An aspartate, a glutamate and a second aspartate stand side by side in one exposed loop, and this acidic run is the most distinctive feature of the site studied here. A short helix follows it and offers a leucine and an arginine, so the surface changes from strongly negative to positive within a few residues. The target is TsaB from Flavobacteriales, a partner protein in the bacterial machinery that makes the t6A modification of tRNA. The binder is a nanobody of 119 residues. Nothing here has been tested at the bench: the structures and the effects on binding are all computed. Residues are numbered sequentially along each chain.

Target sequence: MTFILHIETATKTCSTAISKNGVLIDIIEEHPENYIHSEKLTSNIQELTKRNQIAFKQLSAVSFSSGPGSYTGLRIGSSTAKGICYALNIPLISIPTLQVYDICARKMGVRGNVCSMIDARRMEVYSCISNGIDVLKQTSPDVLDEDSYLRFDPLTVVGDGAFKVKNIWSHRKIAFLFDVTLSSKYQVELAYKKFNNQDFENLALFEPNYYKEFQTTQAKNSKK
Starting nanobody sequence: QVQLVESGGGLVQAGGSLRLSCAASGSIFSIVNQGWYRQAPGKQRELVATIRSNGDIYYADSVKGRFTISRDNAKNTVYLQMNSLKPEDTAVYYCRHKLLIGDELVDYWGQGTQVTVSS

Predicted complex (target, then binder):
Amino acid sequence: MTFILHIETATKTCSTAISKNGVLIDIIEEHPENYIHSEKLTSNIQELTKRNQIAFKQLSAVSFSSGPGSYTGLRIGSSTAKGICYALNIPLISIPTLQVYDICARKMGVRGNVCSMIDARRMEVYSCISNGIDVLKQTSPDVLDEDSYLRFDPLTVVGDGAFKVKNIWSHRKIAFLFDVTLSSKYQVELAYKKFNNQDFENLALFEPNYYKEFQTTQAKNSKK
Amino acid sequence: QVQLVESGGGLVQAGGSLRLSCAASGSIFSIVNQGWYRQAPGKQRELVATIRSNGDIYYADSVKGRFTISRDNAKNTVYLQMNSLKPEDTAVYYCRHKLLIGDELVDYWGQGTQVTVSS
Repeated sequence: MTFILHIETATKTCSTAISKNGVLIDIIEEHPENYIHSEKLTSNIQELTKRNQIAFKQLSAVSFSSGPGSYTGLRIGSSTAKGICYALNIPLISIPTLQVYDICARKMGVRGNVCSMIDARRMEVYSCISNGIDVLKQTSPDVLDEDSYLRFDPLTVVGDGAFKVKNIWSHRKIAFLFDVTLSSKYQVELAYKKFNNQDFENLALFEPNYYKEFQTTQAKNSKK
Repeated sequence: QVQLVESGGGLVQAGGSLRLSCAASGSIFSIVNQGWYRQAPGKQRELVATIRSNGDIYYADSVKGRFTISRDNAKNTVYLQMNSLKPEDTAVYYCRHKLLIGDELVDYWGQGTQVTVSS
């Protein structure tokens, strides 16, 4: 029996789930206007375990959406995830947040190349491109224009960064999935696969991927 | 001000080669994308090739395998090597640089250089 606790806090969404043998059992999701406090996250996890009659000691791992994302949300989620893993001596599994968006798109029936995007400051997004089997572009920040990612067309674009390219890519054959909300349920299958493959993080060294500004070669000179 | 000067155009026989250069001068900041576009008489300007600041390269299907884009950052110069030229490649070729200035993407275009491929 493999029970995994899944934590998704890379945005203001606070989503926690428990799975058994790679199948979702139960979920508590909140979409507050402000980031939740760590106490509320812990309370939700306790409620999940209690109402499903699963003792904390029965957990086999904690799965965590690792970013890029909000500093506040990721700090709260990672501290909670690491704390549970330390207290129970169980592994931490990380799921890159843009991969969570990709999984959501796939579960909605999207095939082919998916470009997952998280809005970043100024003209930047964090993006990742996958064909469903391979990662074609690793998660990194990028400044997008009308010609970005042309070699991967046709694309489906998903995530809260997608609105940044709606107009400048309007002439391309691109599908847009706006308003996709992150959820811990999208971690379940990949987390179970990583658990069975022993693909775990080093608790002492692990840090979430916080937002970073895109660094241009001439950033200081751009003010002229 | 950024100024782009194309050179290397001219008249060439089908099957021949030309090398276009685009030299950039002025206050060059935060280059995001560099490329070549072309416009034949009576047609819309079309993308030929681009090279991005991260090294990512794209070619239009009509030139893939025949044209090569490259750059020399020390000289602020972008090149287009055009091989196996066809009459259909006849056009005015324009260099474009896209810069990030503050929070805005700004295009700079050259005046164009004529390429004529005779049968």

In the starting model, the acidic run is Asp145, Glu146 and Asp147 of the target, and the helix carries Leu150 and Arg151. The nanobody brings basic residues to the acids: Arg52 in CDR2 reaches Asp145, while Arg96 and Lys98 in CDR3 pair with Glu146, Arg96 also reaching Asp147. Asp56 and Tyr58 in CDR2 cover the helix end. Each variant below is compared with the reference, meaning the best design so far.

The first substitution is Val32 to Ile in CDR1. Val32 is a small hydrophobic residue resting against the target's Val143. The variant ranks better than the reference. Ile32 now lies against Asp145 instead of Val143. The larger side chain can bury a little more surface, which may be the benefit, though the change in contacts is small. Ile32 is carried forward.

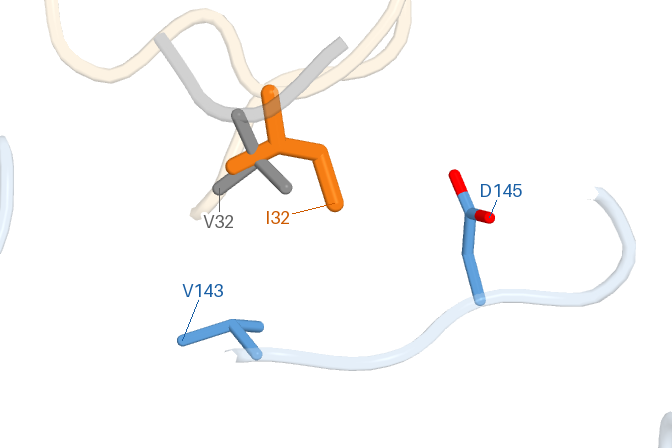
Close-up of Val32 to Ile, old side chain gray and new one orange, with target residues Val143 and Asp145 in blue. These views use one predicted model apiece and draw its polar contacts as dashes; the discussion ignores those that don't recur across predictions.

Next comes Thr50 to Arg, at the start of CDR2. Thr50 has only a marginal contact with the target's Asp147. The predicted effect is strongly negative, and the reference stands. The model finds no placement it trusts for this variant, so there are no new contacts to read. An arginine near an aspartate looks attractive on charge alone; perhaps its bulk is the problem at a position that held a small residue.

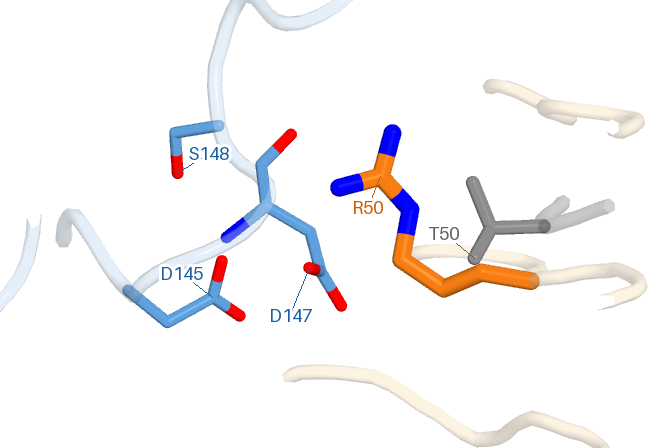
Close-up of Thr50 to Arg, with target residues Asp145, Asp147 and Ser148.

Tyr58 to Val is tried on the same reference. Tyr58, in CDR2, lies over Leu150 and Arg151 at the target's helix. Predicted affinity decreases greatly, and the substitution is dropped. Again the model settles on no reliable pose. Valine is smaller and lacks the aromatic ring, so it probably cannot cover both helix residues as tyrosine does.

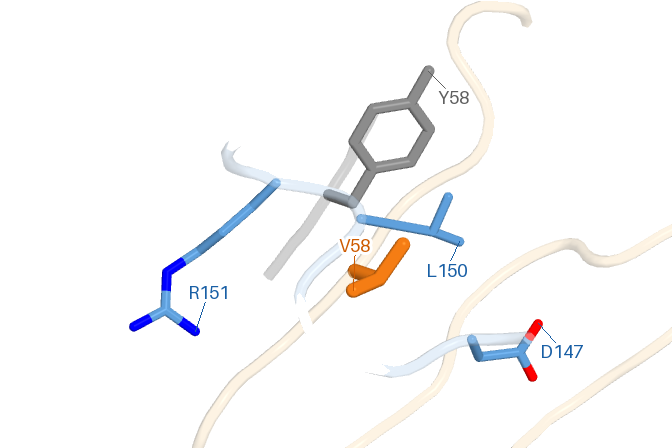
Close-up of Tyr58 to Val, with target residues Asp147, Leu150 and Arg151.

One position earlier, Ile57 is replaced by Trp. Ile57 makes only slight contact with the target's Arg151. This variant is a better predicted binder and becomes the reference. Trp57 lies firmly against Arg151, and the nanobody's Asn54 gains a hydrogen bond to the target's Asp142. A broad aromatic face beside an arginine is a favorable pairing, which likely accounts for part of the gain.

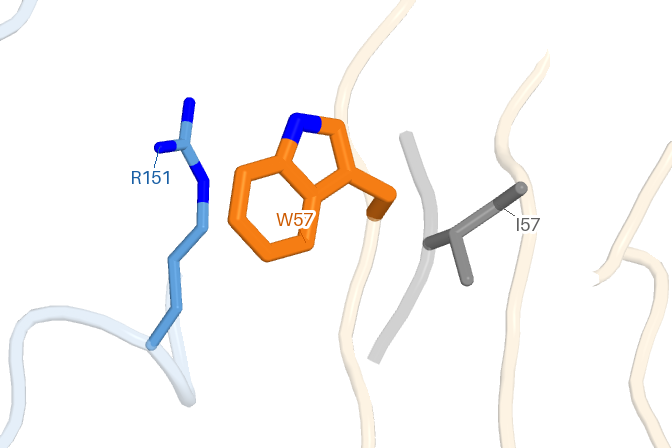
Close-up of Ile57 to Trp, with target residue Arg151.

A double variant pairs Gln34 to Tyr in CDR1 with Lys98 to Arg in CDR3. Gln34 has no lasting contact with the target, whereas Lys98 touches Asp145 and forms a salt bridge with Glu146. Predicted binding is far weaker, and neither change is kept. No dependable pose emerges. Since Lys98 to Arg preserves the positive charge, the bulkier Tyr34 is the natural suspect, but this variant alone cannot separate the two.

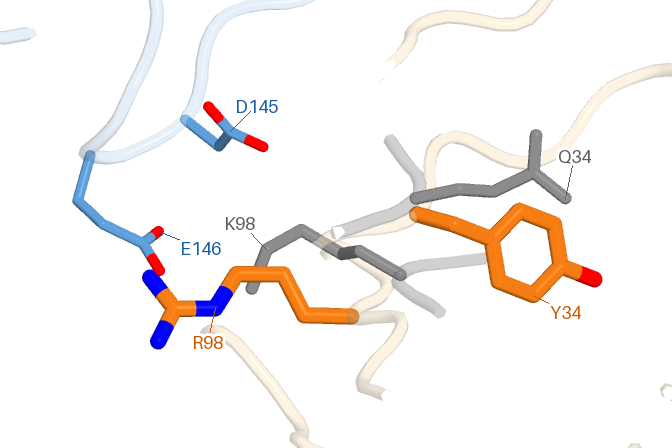
Close-up of Lys98 to Arg and Gln34 to Tyr, the variant laid onto the earlier design's pose, with target residues Asp145 and Glu146.

Lys98 to Arg is then made by itself. The starting contacts are the same: Asp145 alongside, Glu146 in a salt bridge. The variant ranks level with the reference, which stays in place with Lys98. Arg98 pairs with both Asp145 and Glu146, and the binder's Asp107 no longer sits near Glu146 with its matching charge. One basic residue appears to serve as well as the other. The comparison also shifts suspicion for the double variant's failure toward Tyr34, at least when Arg98 is present.

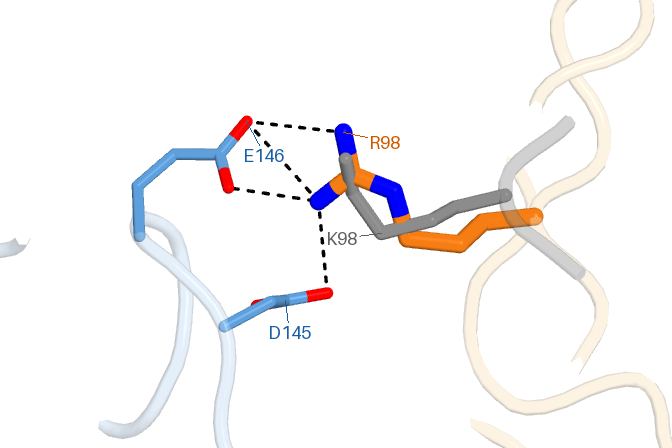
Close-up of Lys98 to Arg, with target residues Asp145 and Glu146.

Arg96 to Tyr changes the other basic residue of CDR3. Arg96 forms salt bridges with both Glu146 and Asp147 of the target. The variant ranks far worse, and Arg96 is retained. The nanobody adopts a different pose, with Tyr96 hydrogen-bonded to and resting on the target's Arg51, away from the acidic loop. Losing the positive charge that matches the two acids plausibly removes an anchor for the original pose.

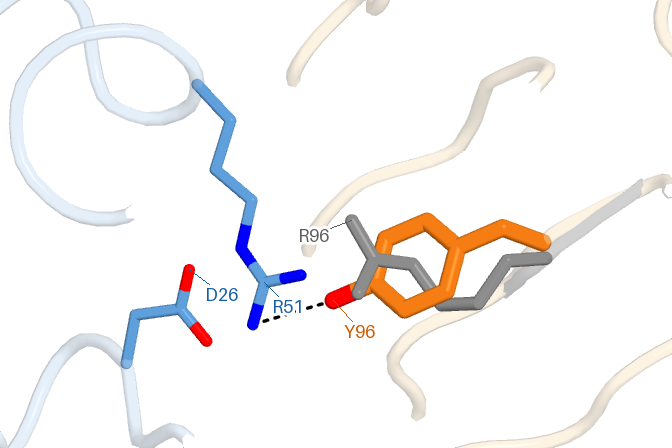
Close-up of Arg96 to Tyr, the old binder laid onto the new pose, with target residues Asp26 and Arg51.

In CDR2, a paired variant makes Asp56 to Glu and Tyr58 to Glu together. Asp56 holds a salt bridge with the target's Arg151, and Tyr58 covers Leu150 and Arg151. The predicted effect is heavily negative, so both originals remain. The pose shifts: Glu58 does form a salt bridge with Arg151 and touches Tyr149 and Leu150, but Glu56 moves against Lys137 and close to Asp142, which shares its charge. Leu47 of the binder gains contact with Asp147, while Asn33 loses its hydrogen bond there and Arg52 its contact with Ser148. Extra negative charge near an acidic surface may contribute, though the blame cannot be divided between the two substitutions.

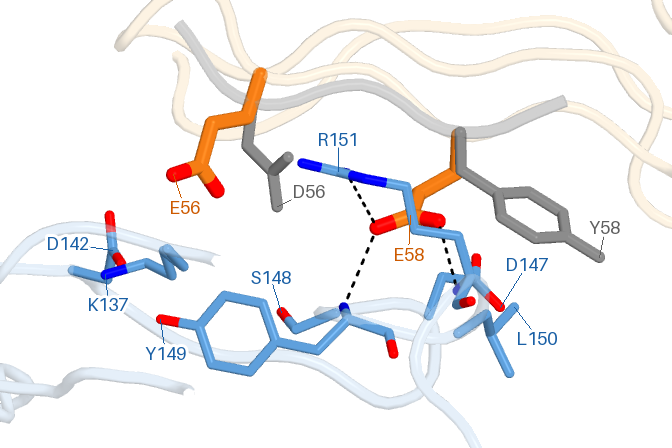
Close-up of Tyr58 to Glu and Asp56 to Glu, the old binder laid onto the new pose, with target residues Lys137, Asp142, Asp147, Ser148, Tyr149, Leu150 and Arg151.

Another pair moves an arginine from one loop to another: Asn33 to Arg in CDR1 and Arg52 to Ser in CDR2. Asn33 hydrogen-bonds to the target's Asp145 and Asp147. Arg52 forms a salt bridge with Asp145 and hydrogen bonds to Ser148 and the backbone of Val143. Predicted affinity increases, and both substitutions enter the reference. Arg33 lies against Asp145 and Asp147, forms a salt bridge with Asp145 and hydrogen-bonds to Ser148, while Ser52 has no lasting contact. Asp56 gives up its salt bridge with Arg151 and rests on Tyr149. Arg33 seems to take over much of Arg52's role beside the acids, but the gain belongs to the pair.

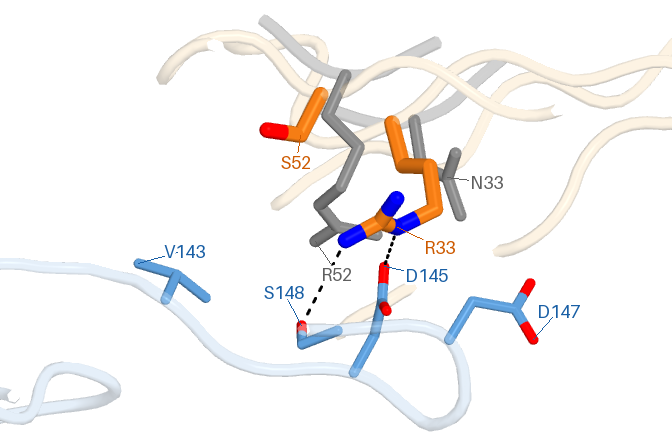
Close-up of Asn33 to Arg and Arg52 to Ser, with target residues Val143, Asp145, Asp147 and Ser148.

Trp57 to Ile now revisits CDR2 in the updated reference. Trp57 lies against the target's Arg151. The variant is a poorer predicted binder, so Trp57 stays. Ile57 retains only a faint contact with Arg151, even though Asp56 recovers its salt bridge to that residue. The result agrees with the earlier exchange in the opposite direction: the large aromatic side chain seems worth more here than the isoleucine, even with the recovered salt bridge.

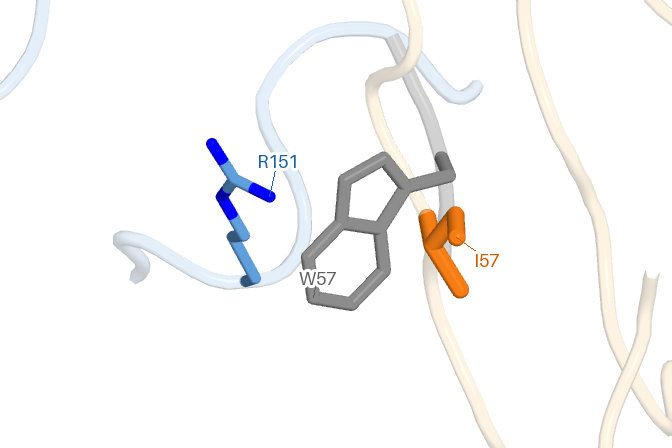
Close-up of Trp57 to Ile, with target residue Arg151.

The same Trp57 to Ile is next combined with Arg33 to Asn. Arg33 holds Asp145 and Ser148 and touches Asp147; Trp57 covers Arg151. Predicted binding is far weaker, and the reference is unchanged. No pose can be trusted. Trp57 to Ile alone costs less than this, so the further loss points to Arg33. With Ser52 in place, asparagine leaves this part of CDR1 and CDR2 without a positive charge for the acids.

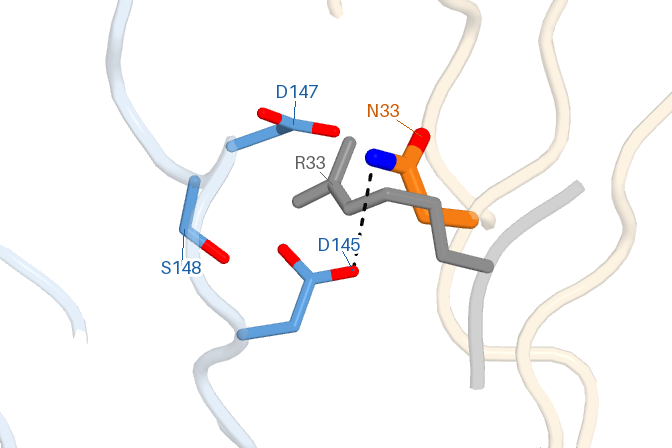
Close-up of Arg33 to Asn, with target residues Asp145, Asp147 and Ser148.

At Arg96 in CDR3, which bridges Glu146 and Asp147, a glutamate is now tried. The variant ranks worse, and Arg96 remains. Glu96 sits near Asp147, negative beside negative. Both replacements tried here remove the positive charge and both are unfavorable, which fits a need for a basic residue; charge alone does not explain why tyrosine fares worse than glutamate.

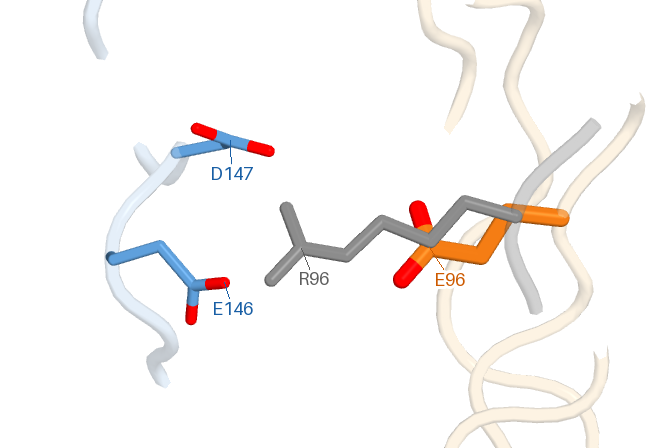
Close-up of Arg96 to Glu, with target residues Glu146 and Asp147.

Asp107 to Leu, also in CDR3, removes a negative charge that lies near the target's Glu146. The predicted effect is negative, and Asp107 is kept. Leu107 has no lasting contact with the target, and Lys98 gains a salt bridge with Asp145. Relieving a like-charge pair would be expected to help, so the contacts do not explain this result.

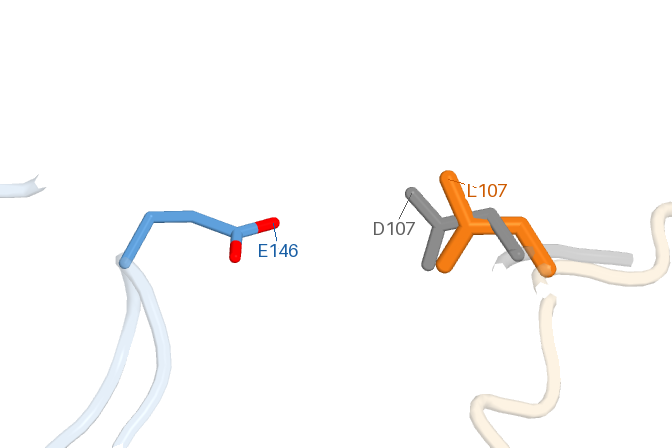
Close-up of Asp107 to Leu, with target residue Glu146.

Lys98 to Leu tests the position without any charge. Lys98 touches Asp145 and pairs with Glu146. Predicted affinity is essentially unchanged, and the reference keeps Lys98. Leu98 still rests on Asp145 but has no salt bridge, and Asp103 of the binder loses its own with the target's Arg122. Together with the arginine result, this suggests that the charge at 98 adds little overall.

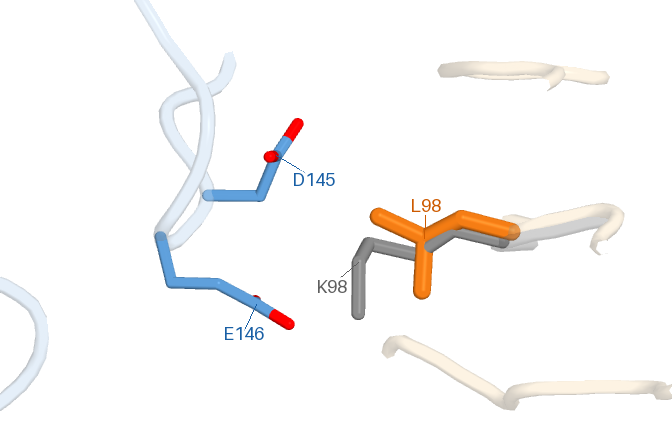
Close-up of Lys98 to Leu, with target residues Asp145 and Glu146.

Leu105 to Lys exchanges a hydrophobic CDR3 residue that rests on the target's Val143. The variant ranks about even with the reference, and Leu105 is retained. Lys105 touches Met123 and hydrogen-bonds to the backbone of Leu144, while Asp103 also comes to rest on Met123. The new polar contact may offset the lost hydrophobic one.

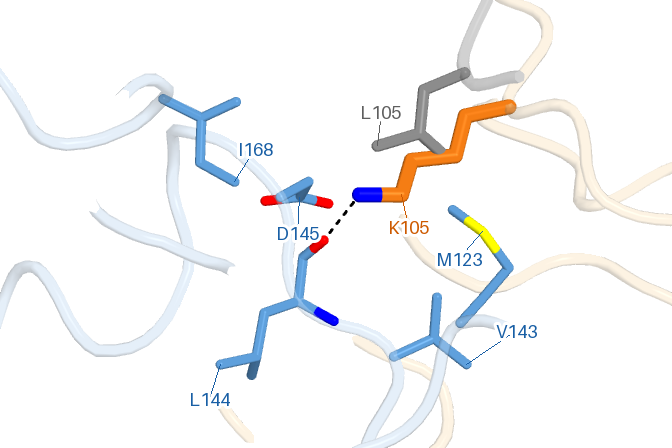
Close-up of Leu105 to Lys, with target residues Met123, Val143, Leu144, Asp145 and Ile168.

The overall best is therefore the reference carrying Ile32, Arg33, Ser52 and Trp57. It ranks far better than the starting nanobody, and its modelled interface is confident.

Final nanobody sequence: QVQLVESGGGLVQAGGSLRLSCAASGSIFSIIRQGWYRQAPGKQRELVATISSNGDWYYADSVKGRFTISRDNAKNTVYLQMNSLKPEDTAVYYCRHKLLIGDELVDYWGQGTQVTVSS

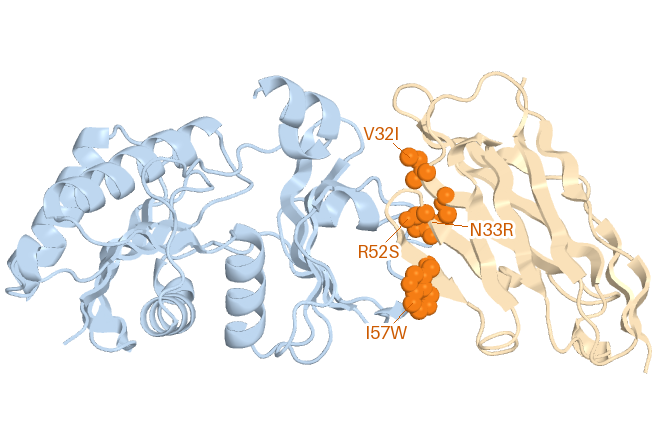
The whole final complex, target pale blue and binder pale orange, with the side chains that differ from the start shown as orange spheres.

For this target, the predictions favor a binder that answers the acidic loop with well-placed positive charge and covers the neighboring helix with aromatic side chains. Arg96 carries the first task at Glu146 and Asp147, and neither a neutral nor an acidic replacement is tolerated well. Arg33 supports it at Asp145 and Ser148; its arrival is favorable together with Ser52, so the two share that credit. More positive charge is not automatically better: Arg50 is strongly disfavored, and Lys98 can become arginine or leucine with little predicted change.

At the helix, position 57 favors tryptophan over isoleucine against Arg151, in both directions tested. Position 58 favors tyrosine over valine; glutamate there also fares badly, but only alongside a change at 56. Ile32 gives a gain over valine, although it has no listed contact in the final model, so its role is less clear. Leu105 appears replaceable by lysine. Asp107 is better kept than changed to leucine, for reasons the contacts leave open. Tyrosine at 34 is best avoided, a caution resting on one paired variant. The predictions, then, advise keeping acids away from the acidic loop, keeping the aromatic cover on the helix, and being wary of bulk at positions that barely meet the target.